XerD is a site-specific recombinase from Enterobacterales that works with XerC to separate chromosome dimers. The sequence used here may cover just one of its domains.

Target: MLQMLTLATKQPRRKITRQRLNLEEWKRIFAIADANHRYLGNAMLLAIVTGQRLGDISKMKFSDIWDDHLHVIQEKTGSKIAIPLSLRCDAIDWCLRDVVARCRDYAVSLYMVHFFRATSMAERGAQVKSNTITMNFSKARDKAEINWGDGTPATFHEQRSLSERLYETQGVDTKKLLGHKSQRQTDQYHDDRGKDWIRIM

The binder was a 114-residue nanobody, numbered sequentially along the chain rather than by an antibody scheme.

Starting nanobody: QVQLVESGGGLVQAEGSLRLSCLVSGDYFILYSMGWYRQAPGKQREFVARIRGAGSTEYADSVRGRFTISKDNSKKTLYLQMGSLQPEDTAVYYCRLGSGSSYWGQGTQVTVSS

Structure prediction before any mutation:
Amino acid sequence: MLQMLTLATKQPRRKITRQRLNLEEWKRIFAIADANHRYLGNAMLLAIVTGQRLGDISKMKFSDIWDDHLHVIQEKTGSKIAIPLSLRCDAIDWCLRDVVARCRDYAVSLYMVHFFRATSMAERGAQVKSNTITMNFSKARDKAEINWGDGTPATFHEQRSLSERLYETQGVDTKKLLGHKSQRQTDQYHDDRGKDWIRIM
Amino acid sequence: QVQLVESGGGLVQAEGSLRLSCLVSGDYFILYSMGWYRQAPGKQREFVARIRGAGSTEYADSVRGRFTISKDNSKKTLYLQMGSLQPEDTAVYYCRLGSGSSYWGQGTQVTVSS
Repeated sequence: MLQMLTLATKQPRRKITRQRLNLEEWKRIFAIADANHRYLGNAMLLAIVTGQRLGDISKMKFSDIWDDHLHVIQEKTGSKIAIPLSLRCDAIDWCLRDVVARCRDYAVSLYMVHFFRATSMAERGAQVKSNTITMNFSKARDKAEINWGDGTPATFHEQRSLSERLYETQGVDTKKLLGHKSQRQTDQYHDDRGKDWIRIM
Repeated sequence: QVQLVESGGGLVQAEGSLRLSCLVSGDYFILYSMGWYRQAPGKQREFVARIRGAGSTEYADSVRGRFTISKDNSKKTLYLQMGSLQPEDTAVYYCRLGSGSSYWGQGTQVTVSS
């Protein structure tokens, strides 16, 4: 009796498809996140509509809006992009102008993602830091009770790749939006502060 | 898992007013576009009004200036304020939620007598 024969017939390992955040999962998480903290809903809307990283979203200021564009200097890459307020994520039917308007509440703040009410750790209108956003996103995600299968649960970062996939179907230049460098890009403009910006669309 | 329940229909004389309501069960309310459609006897269902998740509105030409669509996110309720009602507004009014897959209510009867 040779138990080796049984081991030798083991099925080839299937390719494990990592569970990525899809739009229906995003909507389920958003409903819980927004109900828990409105600033978290605003952060998620900014993530999906702008495709920007969490650190940049946490730092977005209302003063970064001029010439009908949101101007972002990406912390990780140094890329300077200008996102039109008219940019619309068709899949959810929201444009950046709508998201910015939602971020404008009665709390005085420089930051789009801010506390509406004081907490034990932060004053009304204070910036919500990246770690707080990450922690509360994970709580909302876990409360949604999504089955991630063999993959790891989606993090806040997975919204960026979801945003990219949604915009690719719309014909948006996602390489420019995500700040990926292109040696053939010549479509830039100069501002009064001596910076060259990549316009999206 | 989303249910829509219309209310507020009834019998009204011409030039009267009615307010329709649509209560939405579920957590998707704030994101979705919502709207009202109507179907008169012997006719096809037609668009009346729409409100997008972010709040912008659109109206059929036949109701513009007479009807107002609105929503209350905290109550998960869509409204249609109907003014200057005419007999040709007589129909079953349906609430709709969604922009891809859509959900429909059962409808509420509006009857405008002359």

The site on XerD combined helical residues, including W26, K27, R28, F30 and D98, with a loop carrying R88, I92, D93 and W94. At the start, the nanobody's CDR1 laid Y28 against target K27 and R28, rested L31 on W26, K27 and F30, and hydrogen bonded to D93 through S33. In CDR2, R52 formed a salt bridge with D93, and A54 leaned on W94 and D98.

Every structure and binding outcome below came from a computer prediction, and none was measured. Each round was compared with the parent sequence, meaning the best design up to that point.

## Round 1: L31F

L31F, in CDR1, was disfavored by the calculation. The leucine had sat against target W26, K27 and F30, an aromatic patch that might seem a natural home for phenylalanine. The variant could not be placed reliably on the target, however, so no new contacts were available to explain the result. The starting design remained the parent sequence.

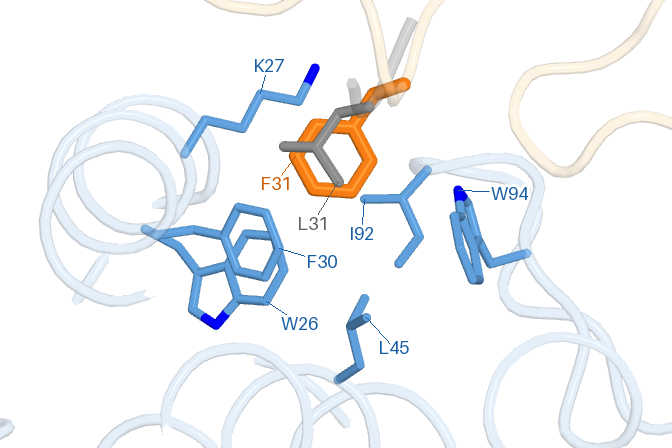
L31F is shown with the old side chain in gray, the new one in orange, and target residues including W26, K27 and F30 in blue. Here and below, any dashes link polar atoms that lie close in one sampled model; the description keeps to bonds found in a majority of the models.

## Round 2: L31F + R52H

Combining L31F with R52H in CDR2 made the nanobody less likely to bind, by the model. The pair altered the hydrophobic contact at position 31 and removed the arginine's salt bridge to target D93. No trustworthy binding mode emerged, and neither mutation was kept.

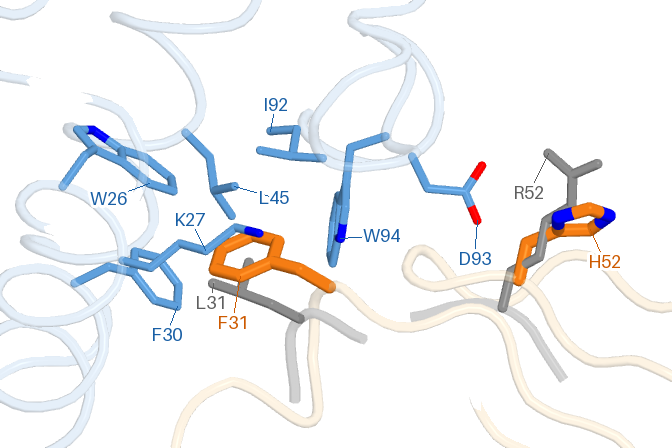
L31F + R52H is shown with target W26, K27, F30, D93 and W94.

## Round 3: R52H

On its own, R52H was predicted to weaken binding greatly. Nanobody R52 had mixed surroundings, pairing with the negative D93 while lying near the target's positive R88. Histidine is shorter and mostly neutral, and with it the docking became uncertain. This version of the interface may have depended on the salt bridge, and the arginine stayed.

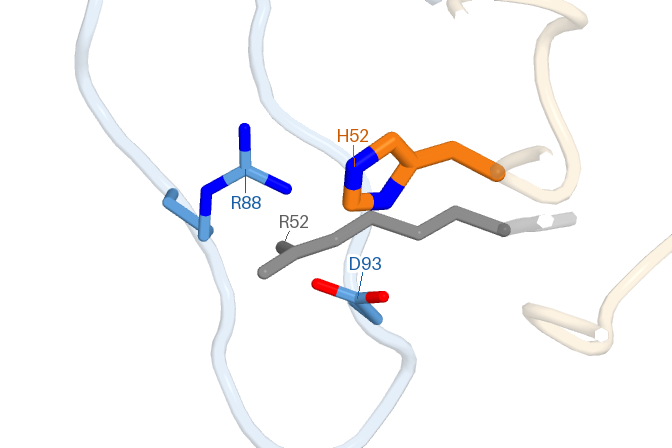
R52H is shown beside target R88 and D93.

## Round 4: S33K

The calculation disfavored S33K in CDR1, and it was dropped. Serine had hydrogen bonded to target D93. Lysine could in principle pair with that aspartate, but the model found no convincing arrangement, perhaps because the side chain was too long for a gap that a serine hydroxyl already spanned.

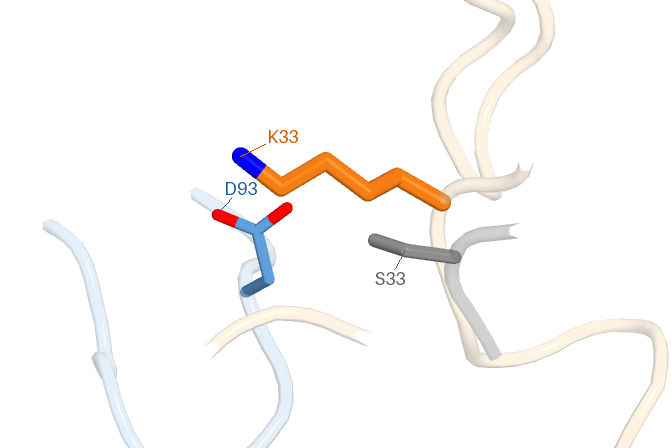
S33K is shown beside target D93.

## Round 5: L31F + A54G

With L31F and A54G together, the nanobody was much more likely to bind, by the model. F31 kept the leucine's contacts with target W26, K27 and F30 and also reached I92 and W94. In CDR2, A54 had rested on W94 and D98, whereas G54 made a backbone-to-backbone hydrogen bond with D93. Nanobody I30 also settled against W94 and gained a backbone hydrogen bond to it, while R52 now packed against R88.

A plausible reading is that losing the alanine methyl let CDR2 fit closer to the target loop, in a position that suited the larger ring at 31. L31F alone had been disfavored, but A54G was never tried alone, so the gain belonged to the pair. This double mutant became the parent sequence.

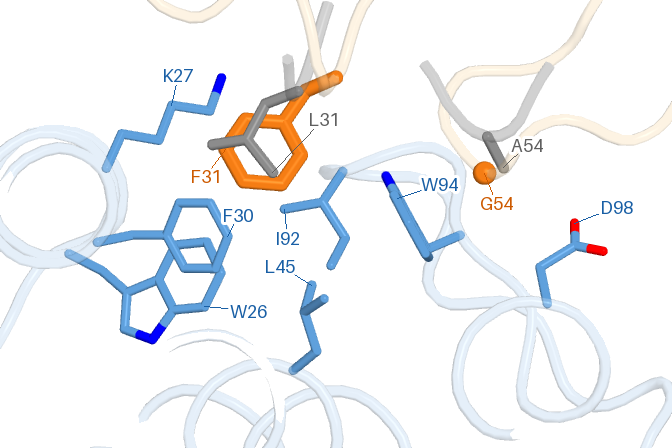
L31F + A54G is shown with target W26, K27, F30, I92, W94 and D98.

## Round 6: S33N

S33N was strongly disfavored by the calculation. In this parent sequence, S33 only grazed target D93, yet asparagine left the complex without a dependable structure. So light a contact hardly explained the loss, although the bulkier amide may have lacked room. Serine was retained.

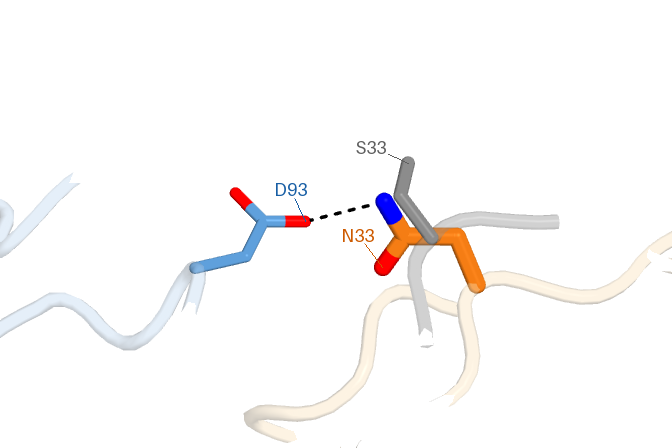
S33N is shown next to target D93.

## Round 7: G54S

Predicted binding weakened sharply with G54S. The glycine had bonded through its backbone to the backbone of target D93, and the serine variant had no well-defined placement. Since alanine had also lacked that bond, even a small side chain may have hindered the close approach or the required backbone shape. G54 stayed.

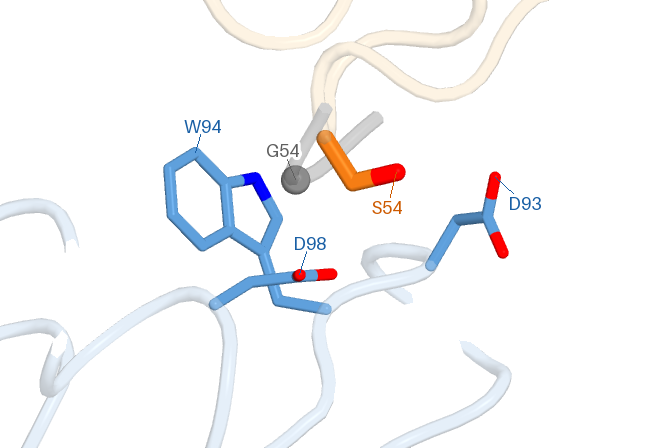
G54S is shown with target D93, W94 and D98.

## Round 8: M34L

M34L, in CDR1, was predicted to strengthen binding. Neither methionine nor leucine touched the target consistently, so the contacts did not account for the gain. This position usually points into the nanobody's core, where leucine might have adjusted the support under the loop. The mutation joined L31F and A54G in the parent sequence.

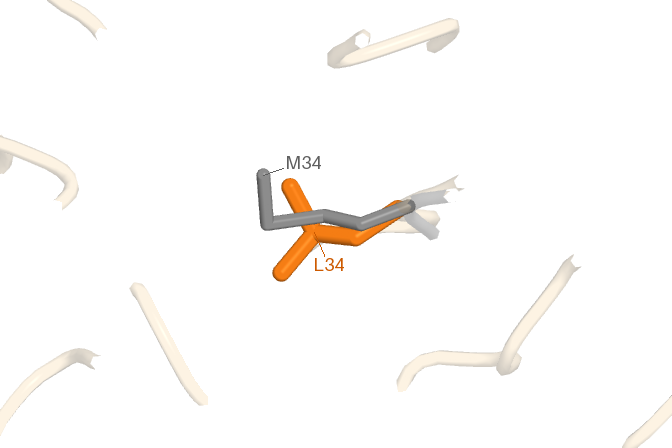
M34L is shown with no target residue near enough to be drawn.

## Round 9: F31W

By the model, F31W left the nanobody far less likely to bind. Phenylalanine had fitted among target W26, K27, F30, I92 and W94, while tryptophan yielded no reliable complex. Its double ring was probably too large or the wrong shape for that space, and it was discarded.

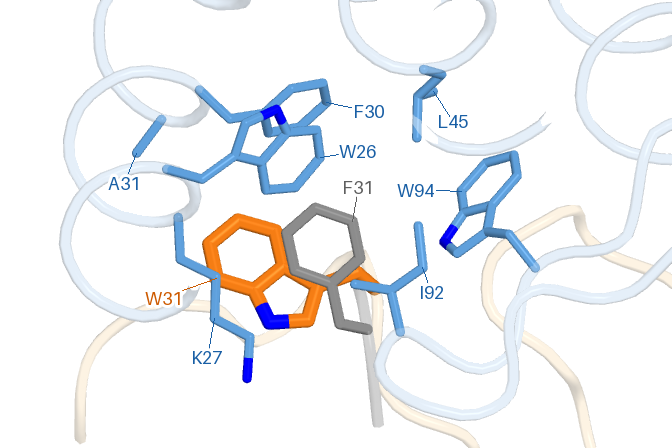
F31W is shown among target W26, K27, F30, I92 and W94.

## Round 10: G55D

The calculation came out heavily against G55D in CDR2. Glycine had just brushed target D98, and aspartate made no lasting contact. The effects spread further: nanobody I30 lost its packing and backbone hydrogen bond with W94, and G53 lost its backbone-to-backbone bond with D93. Repulsion from D98, or the loss of glycine's flexibility, could have displaced the loops. The parent sequence was unchanged.

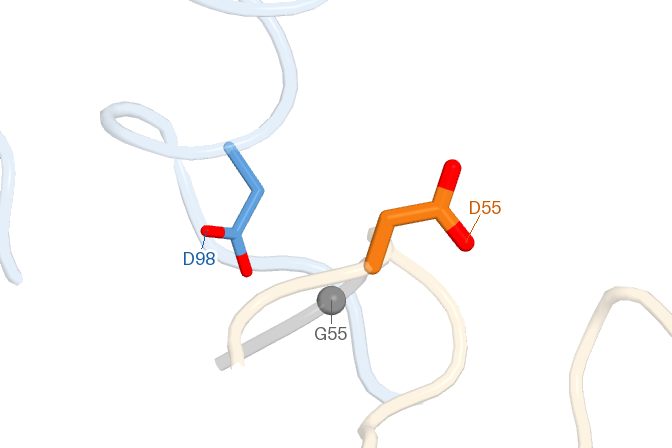
G55D is shown near target D98.

## Round 11: I30S + G53I

I30S in CDR1 plus G53I in CDR2 was predicted to weaken binding severely. Nanobody I30 had lain against target F30 and W94, with a backbone hydrogen bond to W94, and G53 had used its backbone to bond with D93 and W94. The variant could not be docked with any certainty. Lost hydrophobic surface at 30 and added bulk at 53 were both plausible causes, but this round could not separate them. Neither was carried forward.

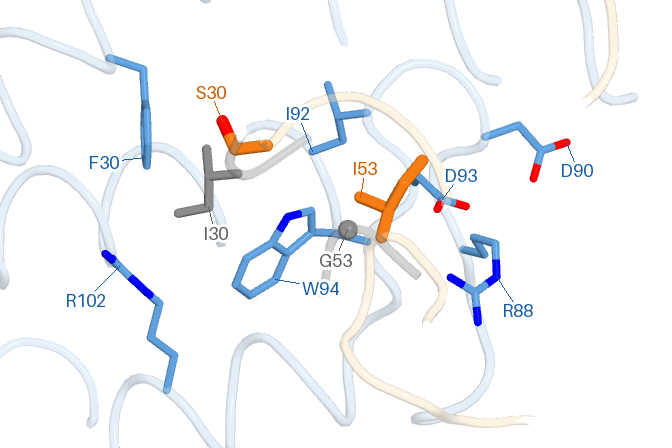
I30S + G53I is shown with target F30, D93 and W94, with the variant overlaid on the earlier design's pose.

## Round 12: S33N

Tried again with L34 in place, S33N was strongly disfavored by the calculation. Here S33 formed a hydrogen bond to target D93, whereas N33 made only glancing contact. Asparagine can donate hydrogen bonds too, so the problem was probably length or geometry. The shorter serine was kept.

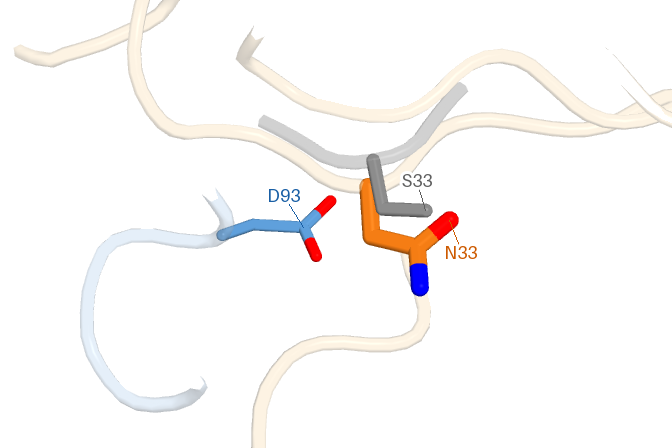
S33N is shown alongside target D93.

## Round 13: I30S + G54S

The pair I30S + G54S made binding much less likely, by the model, and was set aside. It replaced both the isoleucine covering target F30 and W94 and the glycine bonded to the D93 backbone, and no credible binding mode remained. G54S had already been strongly disfavored alone, so the contribution of I30S stayed unclear.

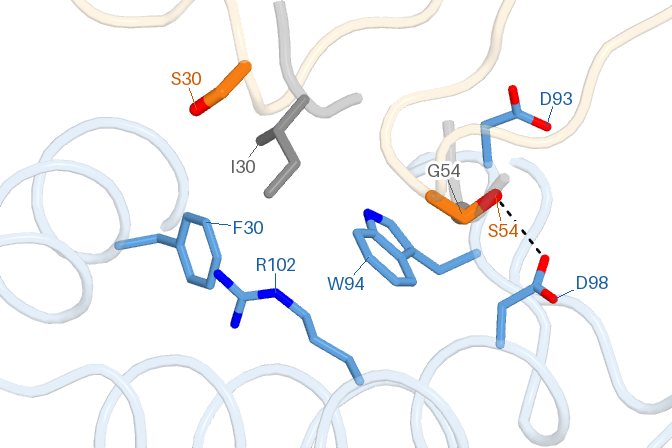
I30S + G54S is shown with target F30, D93, W94 and D98.

## Round 14: G53Q

A large drop in predicted binding followed G53Q. The glycine's backbone hydrogen bonds to target D93 and W94 gave way to an unresolved interface. Polar glutamine here and hydrophobic isoleucine in round 11 had both appeared in strongly disfavored variants, suggesting little room for a side chain at this position. G53 stayed.

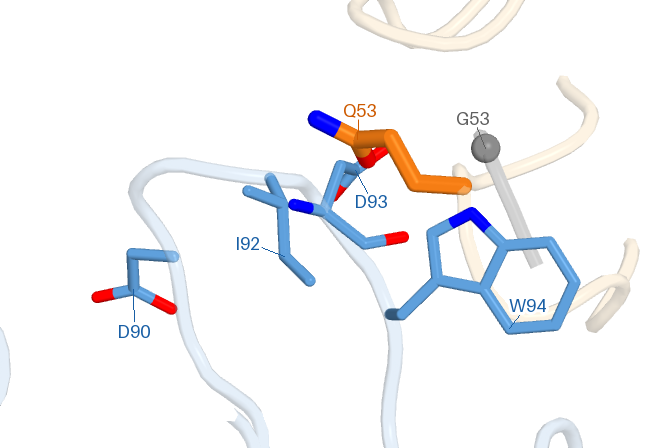
G53Q is shown with target I92, D93 and W94, with the variant superimposed on the earlier design's pose.

## Round 15: G54Q

G54Q was also predicted to weaken binding substantially. The glycine had bonded to the backbone of target D93, but with glutamine the model could not settle on a complex. Together with the alanine and serine results, this suggested that the close fit needed glycine, which was retained.

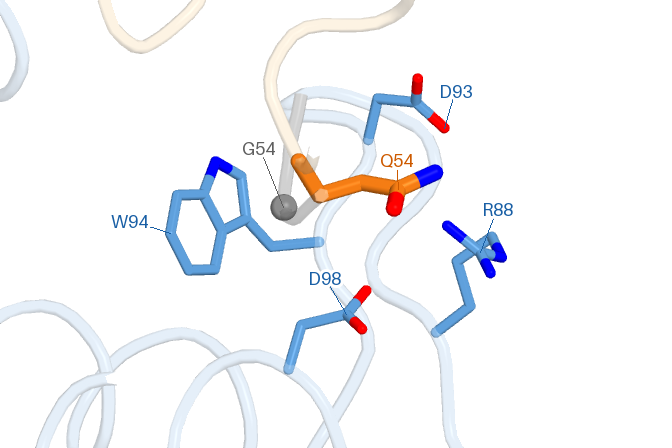
G54Q is shown with target R88, D93, W94 and D98.

## Round 16: R52H

On the current parent sequence, R52H was favored by the calculation. Arginine had packed against target R88 and D93, forming a salt bridge with D93 but bringing its positive charge close to R88. Histidine kept the packing against both and hydrogen bonded to D93, presumably with less repulsion. Elsewhere, nanobody Y28 lost a hydrogen bond to target E24.

The same mutation had been strongly disfavored in round 3. The backbone bonding and wider hydrophobic contact acquired since then may have made the salt bridge dispensable. H52 entered the parent sequence.

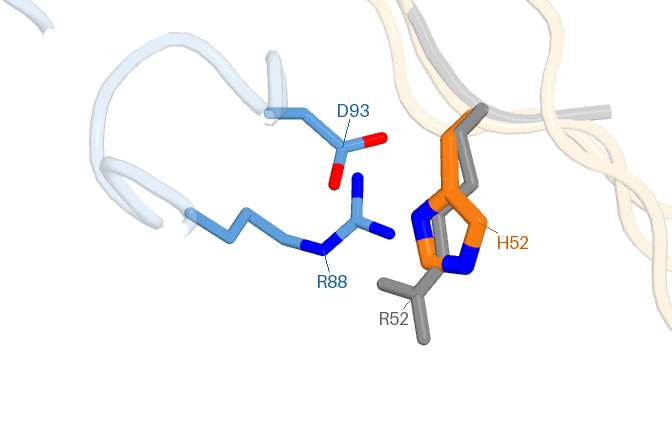
R52H is shown with target R88 and D93.

## Round 17: F31L

Returning to leucine with F31L made the nanobody far less likely to bind, by the model. Leucine still touched target W26, K27 and F30 but no longer reached I92 or W94. Nanobody I30 also lost its packing and backbone hydrogen bond with W94, and H52 lost its contact with R88. This single reversal indicated that phenylalanine mattered in the remodelled interface, probably by bridging the helix and loop. F31 was kept.

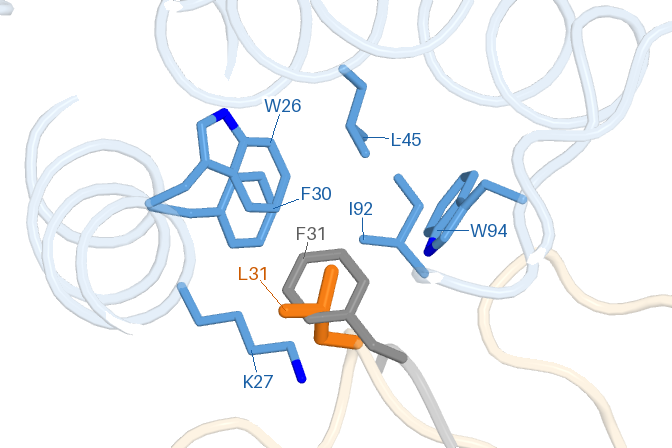
F31L is shown among target W26, K27, F30, I92 and W94.

## The resulting design

The best design came from round 16 and carried L31F + M34L + R52H + A54G. Its interface was modelled with confidence, and it was predicted to bind much more strongly than the starting nanobody.

Final nanobody: QVQLVESGGGLVQAEGSLRLSCLVSGDYFIFYSLGWYRQAPGKQREFVARIHGGGSTEYADSVRGRFTISKDNSKKTLYLQMGSLQPEDTAVYYCRLGSGSSYWGQGTQVTVSS

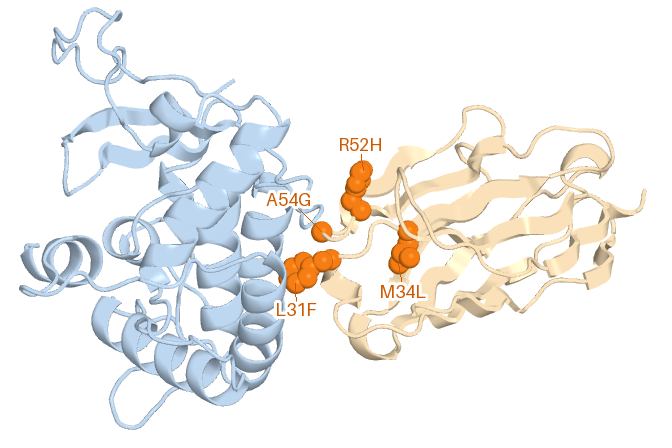
The whole final complex is shown with the target in pale blue, the nanobody in pale orange, and side chains that differ from the start as orange spheres.

Against this site, the predictions favored a hydrophobic CDR1 surface beside a CDR2 that fitted closely to the loop around target D93. With glycine at 54, nanobody position 31 was best served by phenylalanine, spanning target W26, K27, F30, I92 and W94, where leucine fell short and tryptophan seemed too large. I30 covered target F30 and W94, and Y28 lay on K27 and R28, although neither was mutated alone. Leucine was preferred to methionine at 34 without a steady target contact.

Target D93 was the polar hub, bonding to nanobody S33, H52 and the backbones of G53 and G54, while S56 bonded to D98. The predictions favored a small serine at 33, glycines at 53 and 54, and histidine at 52 only once the other mutations were present. They argued against longer side chains at 33, added bulk at 53 or 54, and an aspartate at 55 near target D98.